User: What is the target?

Model: It is a thioesterase from Alphaproteobacteria. The site is a beta strand and the helix beside it.

User: Here are the target and the 73-residue starting minibinder.

Target: MGPREAYRYWTAIPTRFSDNDMLGHINNVVYFRFFETVVVQFLIEQASLNWQTDPIVPFAIDIRCRFCRPLAYPAAVDAGLVIGTLGTSSVRYDIALHAAGDQAAAAVGHFVHVYVDRQTERPVPIPAPIRAVYERFLAP

Starting binder: MYFEAIISFRDDNDDDDDDDDAFRRALVTYRRNPDDGEEELRIRFLGPFPFGFDLDELLDEIQEEIQAFEAAN

Co-folded model of the target and the binder:
Amino acid sequence: MGPREAYRYWTAIPTRFSDNDMLGHINNVVYFRFFETVVVQFLIEQASLNWQTDPIVPFAIDIRCRFCRPLAYPAAVDAGLVIGTLGTSSVRYDIALHAAGDQAAAAVGHFVHVYVDRQTERPVPIPAPIRAVYERFLAP
Amino acid sequence: MYFEAIISFRDDNDDDDDDDDAFRRALVTYRRNPDDGEEELRIRFLGPFPFGFDLDELLDEIQEEIQAFEAAN
Repeated sequence: MGPREAYRYWTAIPTRFSDNDMLGHINNVVYFRFFETVVVQFLIEQASLNWQTDPIVPFAIDIRCRFCRPLAYPAAVDAGLVIGTLGTSSVRYDIALHAAGDQAAAAVGHFVHVYVDRQTERPVPIPAPIRAVYERFLAP
Repeated sequence: MYFEAIISFRDDNDDDDDDDDAFRRALVTYRRNPDDGEEELRIRFLGPFPFGFDLDELLDEIQEEIQAFEAAN
């Protein structure tokens, strides 16, 4: 499982009634939206990413989720993030999802970005200001 | 149980509606370990996926493929 203390950035994500299936559980694919949410919120809040105007932007290449326990509306989801691998052009975010108030993780996984030049779409080094943010959130 | 599919999807940053280069591909794998019941879903994009991609549309397609696989097996 992914203990809460392994993760360095946390946000609460409200769930929606329409995310539940007929059995009252959030559909497995929706967990990937939660992964995207915590990654994008982290970048906006901590790294001042402006994806509309920045010349160097992150593209997704790999998202993986291992399911441990069901999530369900109306509980909010606590999403935790830590930087697991920091390359020259790429970054792996390690992520855990918890039902609010639950000490056991409902899911653990990762999200991988590669930074590219917006115009050419070729990989380029992570911009220095963003790299500095990632370094503050590295796993021990 | 193991499921694997290549899913084609439209890039939201592409304003061209013709069918030449409008689509992107992802390799989707789903597995459930029969010994301990552990489940995993993974999306690997075949080429870096442009910013502005509509993840919800891809997720809907993935769910449909998984449901069809489960109904057939």

How do they meet?

Model: The binder's third strand pairs with the target's strand from Ile61 to Phe67. The following loop reaches target Trp51 and Phe59, while the binder's helix lies against target Val29 and Arg33. All structures and binding effects here are computed predictions, not measurements.

User: Are the binder mutations E39Q and F49I a gain or a loss?

Model: A predicted gain, making this design the current lead. Gln39 keeps its backbone pairing with target Phe67 and adds a hydrogen bond to target Asn28. Ile49 preserves the loop's backbone bond to target Ala60. The new bond may help, but neither mutation is tested alone.

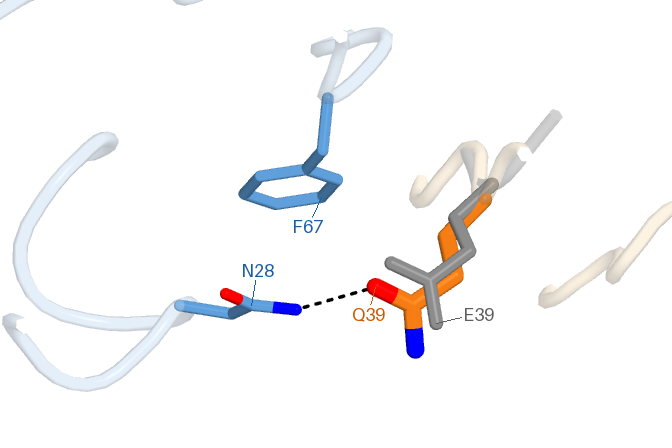
E39Q beside target Asn28 and Phe67, with the old side chain gray, the new one orange and target residues blue. Each close-up shows one of several predicted models, with close polar atoms joined by dashes; some don't hold up in repeat predictions, and the text doesn't count them.

User: In which direction do L41I and I62E push binding?

Model: Sharply downward from the current lead, as modelled. Ile41 still touches target Phe32 and Phe67, but Glu62 gives up isoleucine's contact with target Val29. A charge probably suits that hydrophobic spot poorly.

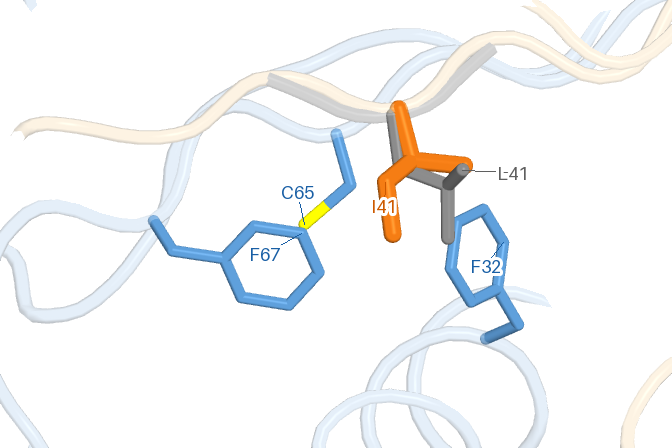
L41I with target Phe32, Cys65 and Phe67.

User: True or false: with F45W and L59I, the binder no longer binds as well as the current lead.

Model: True; predicted binding is far weaker. Trp45 keeps phenylalanine's contacts and also reaches target Asp62, while Ile59 retains target Val29 but loses Arg33. The larger ring may crowd the strand, or the branched isoleucine may fit the helix badly.

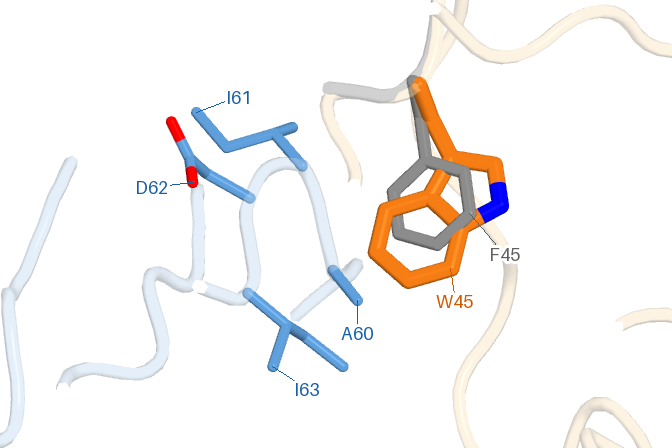
F45W with target Ala60, Ile61, Asp62 and Ile63.

User: Gain or loss for Q39V with I43K?

Model: A large predicted loss, with no reliable binding arrangement emerging. Valine cannot make glutamine's side-chain bond to target Asn28, and lysine puts a charge where Ile43 meets target Phe32. Either could undermine the pairing.

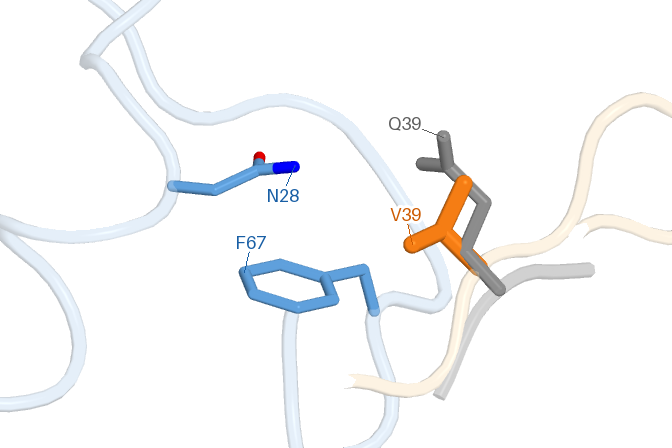
Q39V with target Asn28 and Phe67.

User: Which way does binding move with L41I and F51D?

Model: Hardly anywhere in the prediction, so the current lead stays. Ile41 keeps leucine's contacts. Asp51 trades phenylalanine's hydrophobic contacts with target Val40, Leu49 and Pro58 for hydrogen bonds to target Trp51 and His113. These may offset that loss and the repulsion from nearby target Glu36.

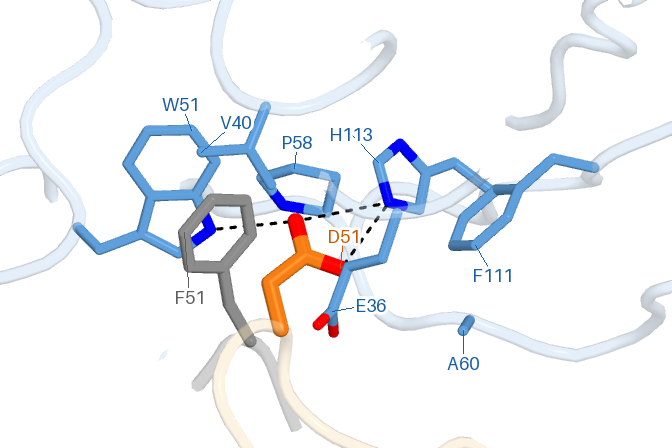
F51D with target Glu36, Val40, Trp51, Pro58 and His113.

User: True or false: R44P with F51I weakens binding.

Model: True, and heavily, in the model. Position 44 only grazes the target before and after, but proline lacks a backbone NH and may distort the binder's strand. Ile51 loses target Leu49 and gains a backbone bond to target Pro58.

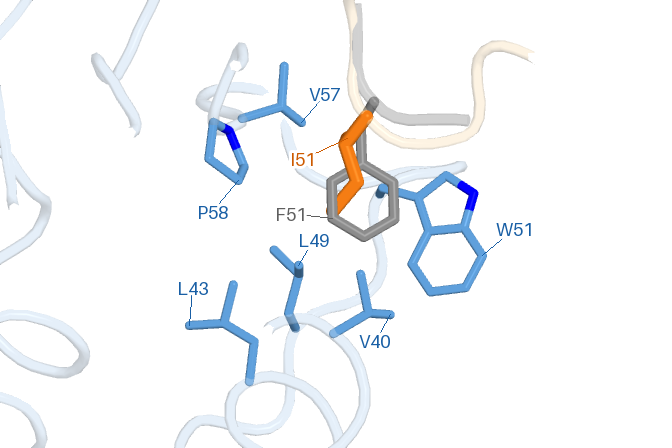
F51I with target Val40, Leu49, Trp51 and Pro58.

User: Do R42V and D56Y amount to a gain or a loss?

Model: A predicted loss. Val42 forfeits the salt bridge to target Asp62, and Tyr56 replaces the one to target Arg33 with simple contact. Other salt bridges appear but apparently do not compensate, and binder Gln39 loses its bond to target Asn28.

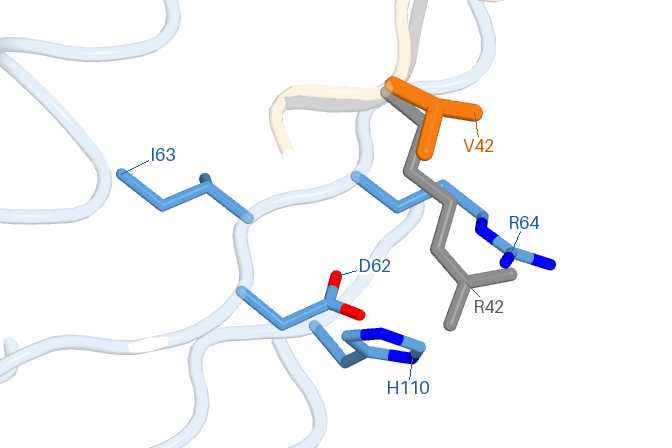
R42V with target Asp62, Ile63 and Arg64.

User: Where do F45S and I62K take binding?

Model: Far downward, by the prediction, and the binder shifts. Ser45 keeps its backbone bond to target Ile61 but seems too small to cover Ala60 and Ile63. Lys62 leaves target Val29, and binder Pro48 loses its hydrophobic contacts too.

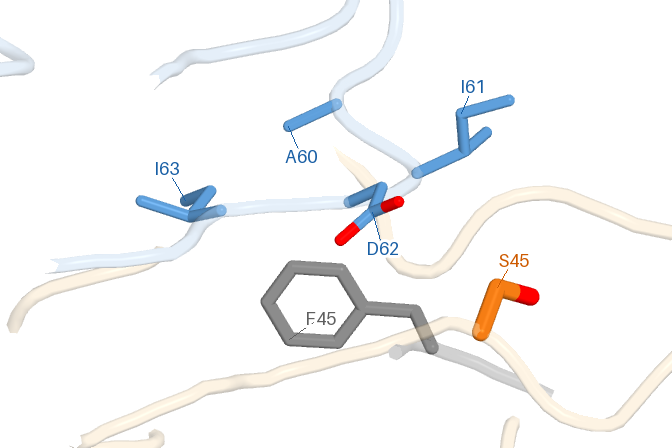
F45S with target Ala60, Ile61 and Ile63.

User: True or false: I49W with L59F falls short of the current lead.

Model: True; it is expected to bind much less well. Trp49 loses the backbone bond to target Ala60 and only brushes the surface. Phe59 in the binder's helix adds target Phe32 to leucine's contacts, so extra contact alone is not enough.

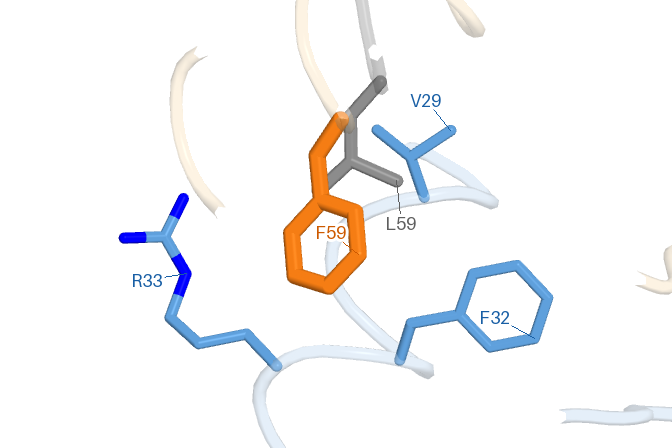
L59F with target Val29, Phe32 and Arg33.

User: Is I49F with F51W a gain or a loss?

Model: A loss, as computed. Phe49 drops the bond to target Ala60, and the binder's new Trp51 loses target Val40 and Leu49. Since the starting binder makes that bond with Phe49, the two rings together may be unseating the loop.

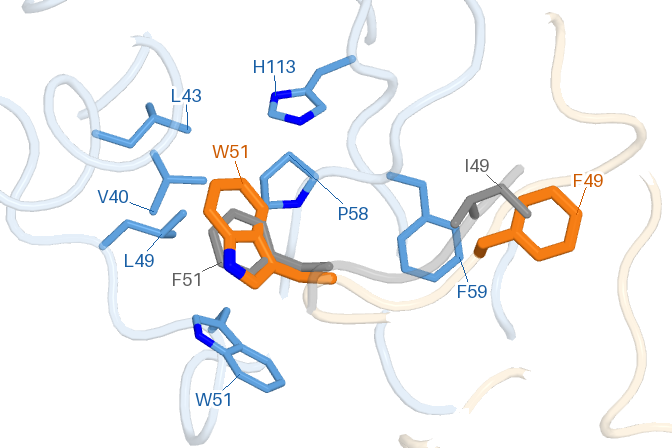
F51W and I49F with target Val40, Leu49, Trp51, Pro58 and Phe59.

User: In which direction do E40S and F51Y push binding?

Model: Steeply downward, the model says. Ser40 loses glutamate's salt bridge to target Arg64 and touches target Arg66 instead. Tyr51 loses target Leu49 and Pro58, perhaps because its hydroxyl fits awkwardly there. Either could be responsible.

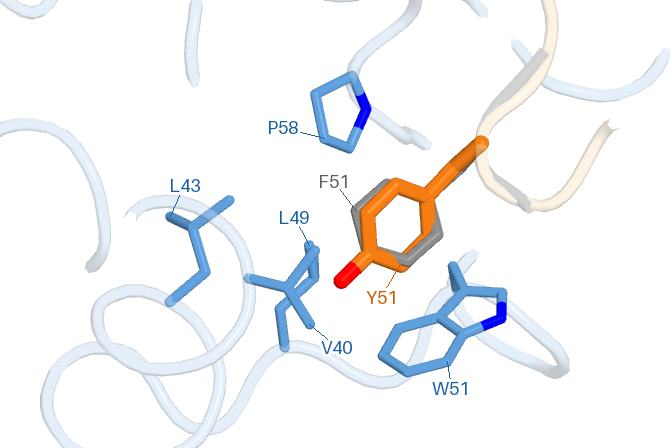
F51Y with target Val40, Leu49, Trp51 and Pro58.

User: True or false: L41K with F45T binds less well.

Model: True; predicted binding falls greatly, and the binder sits differently. Neither Lys41 nor Thr45 holds a stable contact. Replacing the hydrophobic side chains that meet target Phe32, Phe67, Ile61 and Ile63 probably removes the strand's anchors.

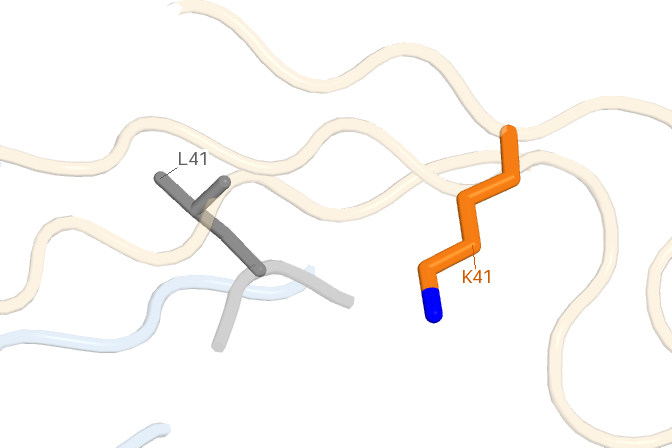
L41K with the old binder overlaid on the new pose and no target residue near enough to draw.

User: Gain or loss with Q39E and F51L?

Model: Seemingly neither; a predicted wash, leaving the current lead in place. Glu39 also hydrogen-bonds to target Asn28, so that bond does not require glutamine. Leu51 loses target Val40 but keeps Leu49, Trp51 and Pro58, suggesting a ring is unnecessary.

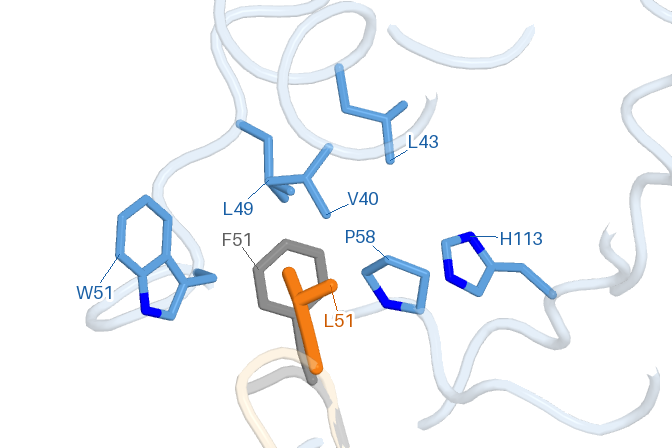
F51L with target Val40, Leu49, Trp51 and Pro58.

User: Which way do S8R and F51I move binding?

Model: Upward in the prediction, and this design becomes the current lead. Position 8 has no lasting target contact either way. Ile51 loses target Val40 and Leu49 but adds the backbone bond to Pro58, plausibly securing the loop. That points to proline as the trouble in the R44P design, though Arg8 may contribute indirectly.

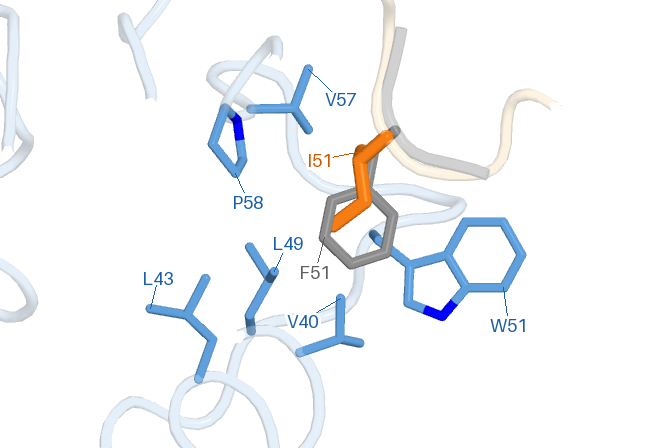
F51I with target Val40, Leu49, Trp51 and Pro58.

User: True or false: I51G with Q63Y binds less well than the current lead.

Model: True, by a wide predicted margin. Gly51 loses the bond to target Pro58 and scarcely meets Trp51; without a side chain, the loop may be too flexible. Tyr63 keeps target Val29 and adds Asn27, but its own effect is unclear.

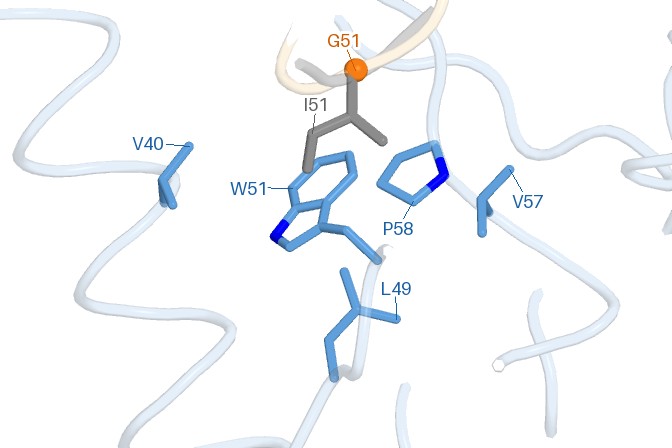
I51G with target Trp51 and Pro58.

User: Are I49L and P50V a gain or a loss?

Model: A large modelled loss. Leu49 touches target Phe59 but loses the Ala60 backbone bond, while Val50 largely abandons proline's contact with that ring. Binder Pro48 also loses target Phe59, Ile61 and Val114, suggesting that the loop's shape matters.

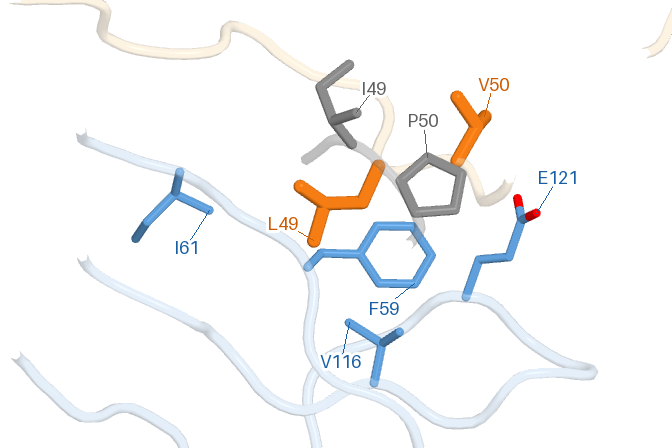
I49L and P50V near target Phe59 and Ile61, with the old binder overlaid on the new pose.

User: Where do L41I and Q63D send binding?

Model: Upward, as predicted, giving a new current lead. Asp63 stays against target Val29 and adds a hydrogen bond to target Asn27. Ile41 keeps leucine's contacts, and binder Leu59 gains target Phe32. The new bond is a plausible cause, though the mutations are not separated.

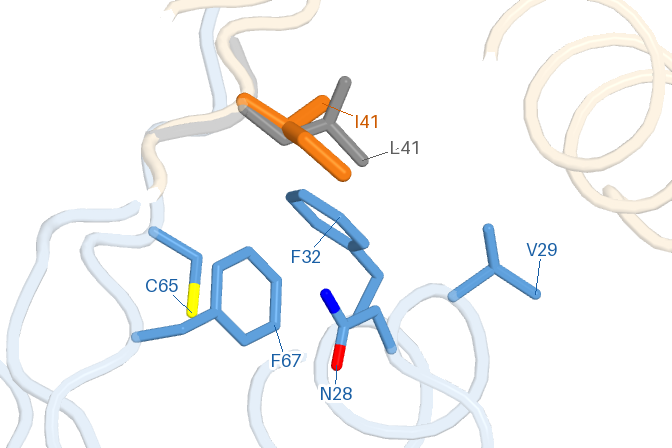
L41I with target Phe32, Cys65 and Phe67.

User: True or false: E40T with R42T weakens binding.

Model: False; it is predicted to bind about as well, and the current lead stands. Both threonines touch target Arg64, though Thr40 loses target Arg66. Thr42 gives up the salt bridge to target Asp62 but also removes repulsion from Arg64, which may balance out.

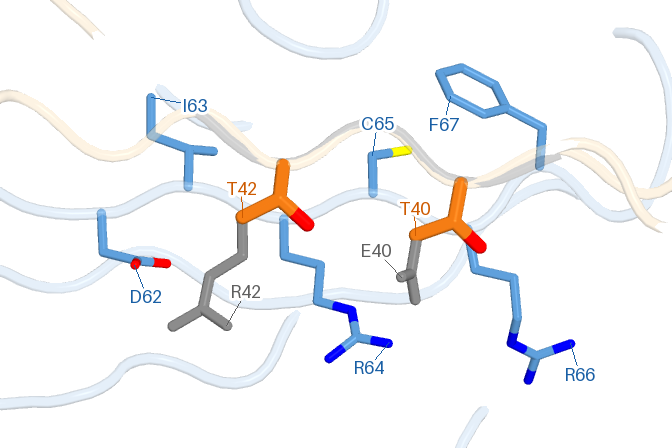
E40T and R42T with target Asp62, Arg64 and Arg66.

User: Gain or loss for E40T with E57Q?

Model: Neither, in the model, so neither mutation is kept. Thr40 again retains target Arg64 and loses Arg66, and binder position 57 stays clear of the target. Threonine's liking for strands may help it substitute for glutamate.

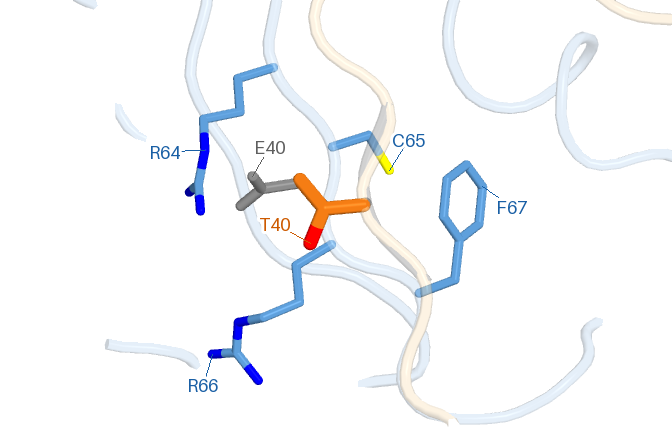
E40T with target Arg64 and Arg66.

User: Which design is best overall?

Model: The one carrying S8R, E39Q, L41I, F49I, F51I and Q63D. It is predicted to bind far better than the start, with a confidently modelled interface.

Final binder: MYFEAIIRFRDDNDDDDDDDDAFRRALVTYRRNPDDGEQEIRIRFLGPIPIGFDLDELLDEIDEEIQAFEAAN

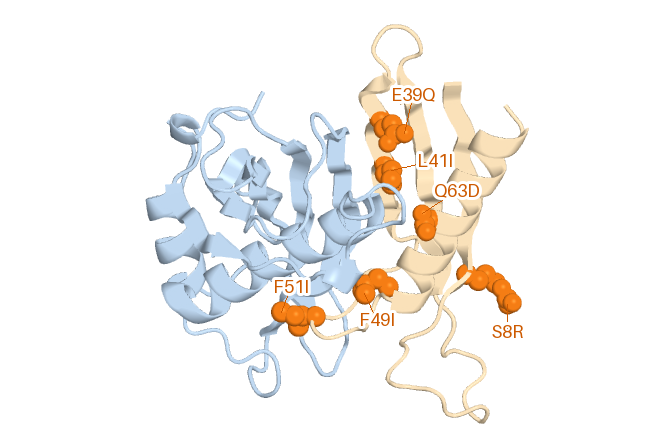
The final complex, with the target pale blue, the binder pale orange and side chains changed from the start as orange spheres.

User: What does this target want from a binder?

Model: The predictions favor a strand paired with the target's own and anchored by hydrophobic side chains: binder Ile41 or Leu41 and Ile43 against target Phe32, and binder Phe45 against target Ile61 and Ile63. They favor a loop of Pro48, Ile49, Pro50 and Ile51, bonded to the backbone of target Ala60 and Pro58.

In the binder's helix, Leu59 and Ile62 cover target Val29, and Asp56 pairs with target Arg33. Polar binder residues at 39 and 63 bond to target Asn28 and Asn27, while 40 and 42 tolerate threonine.

Because mutations come in pairs, individual blame is inferred. Still, the predictions disfavor charges at binder positions 41, 43 and 62, resizing Phe45, proline within the strand, and glycine or bulkier rings in the loop.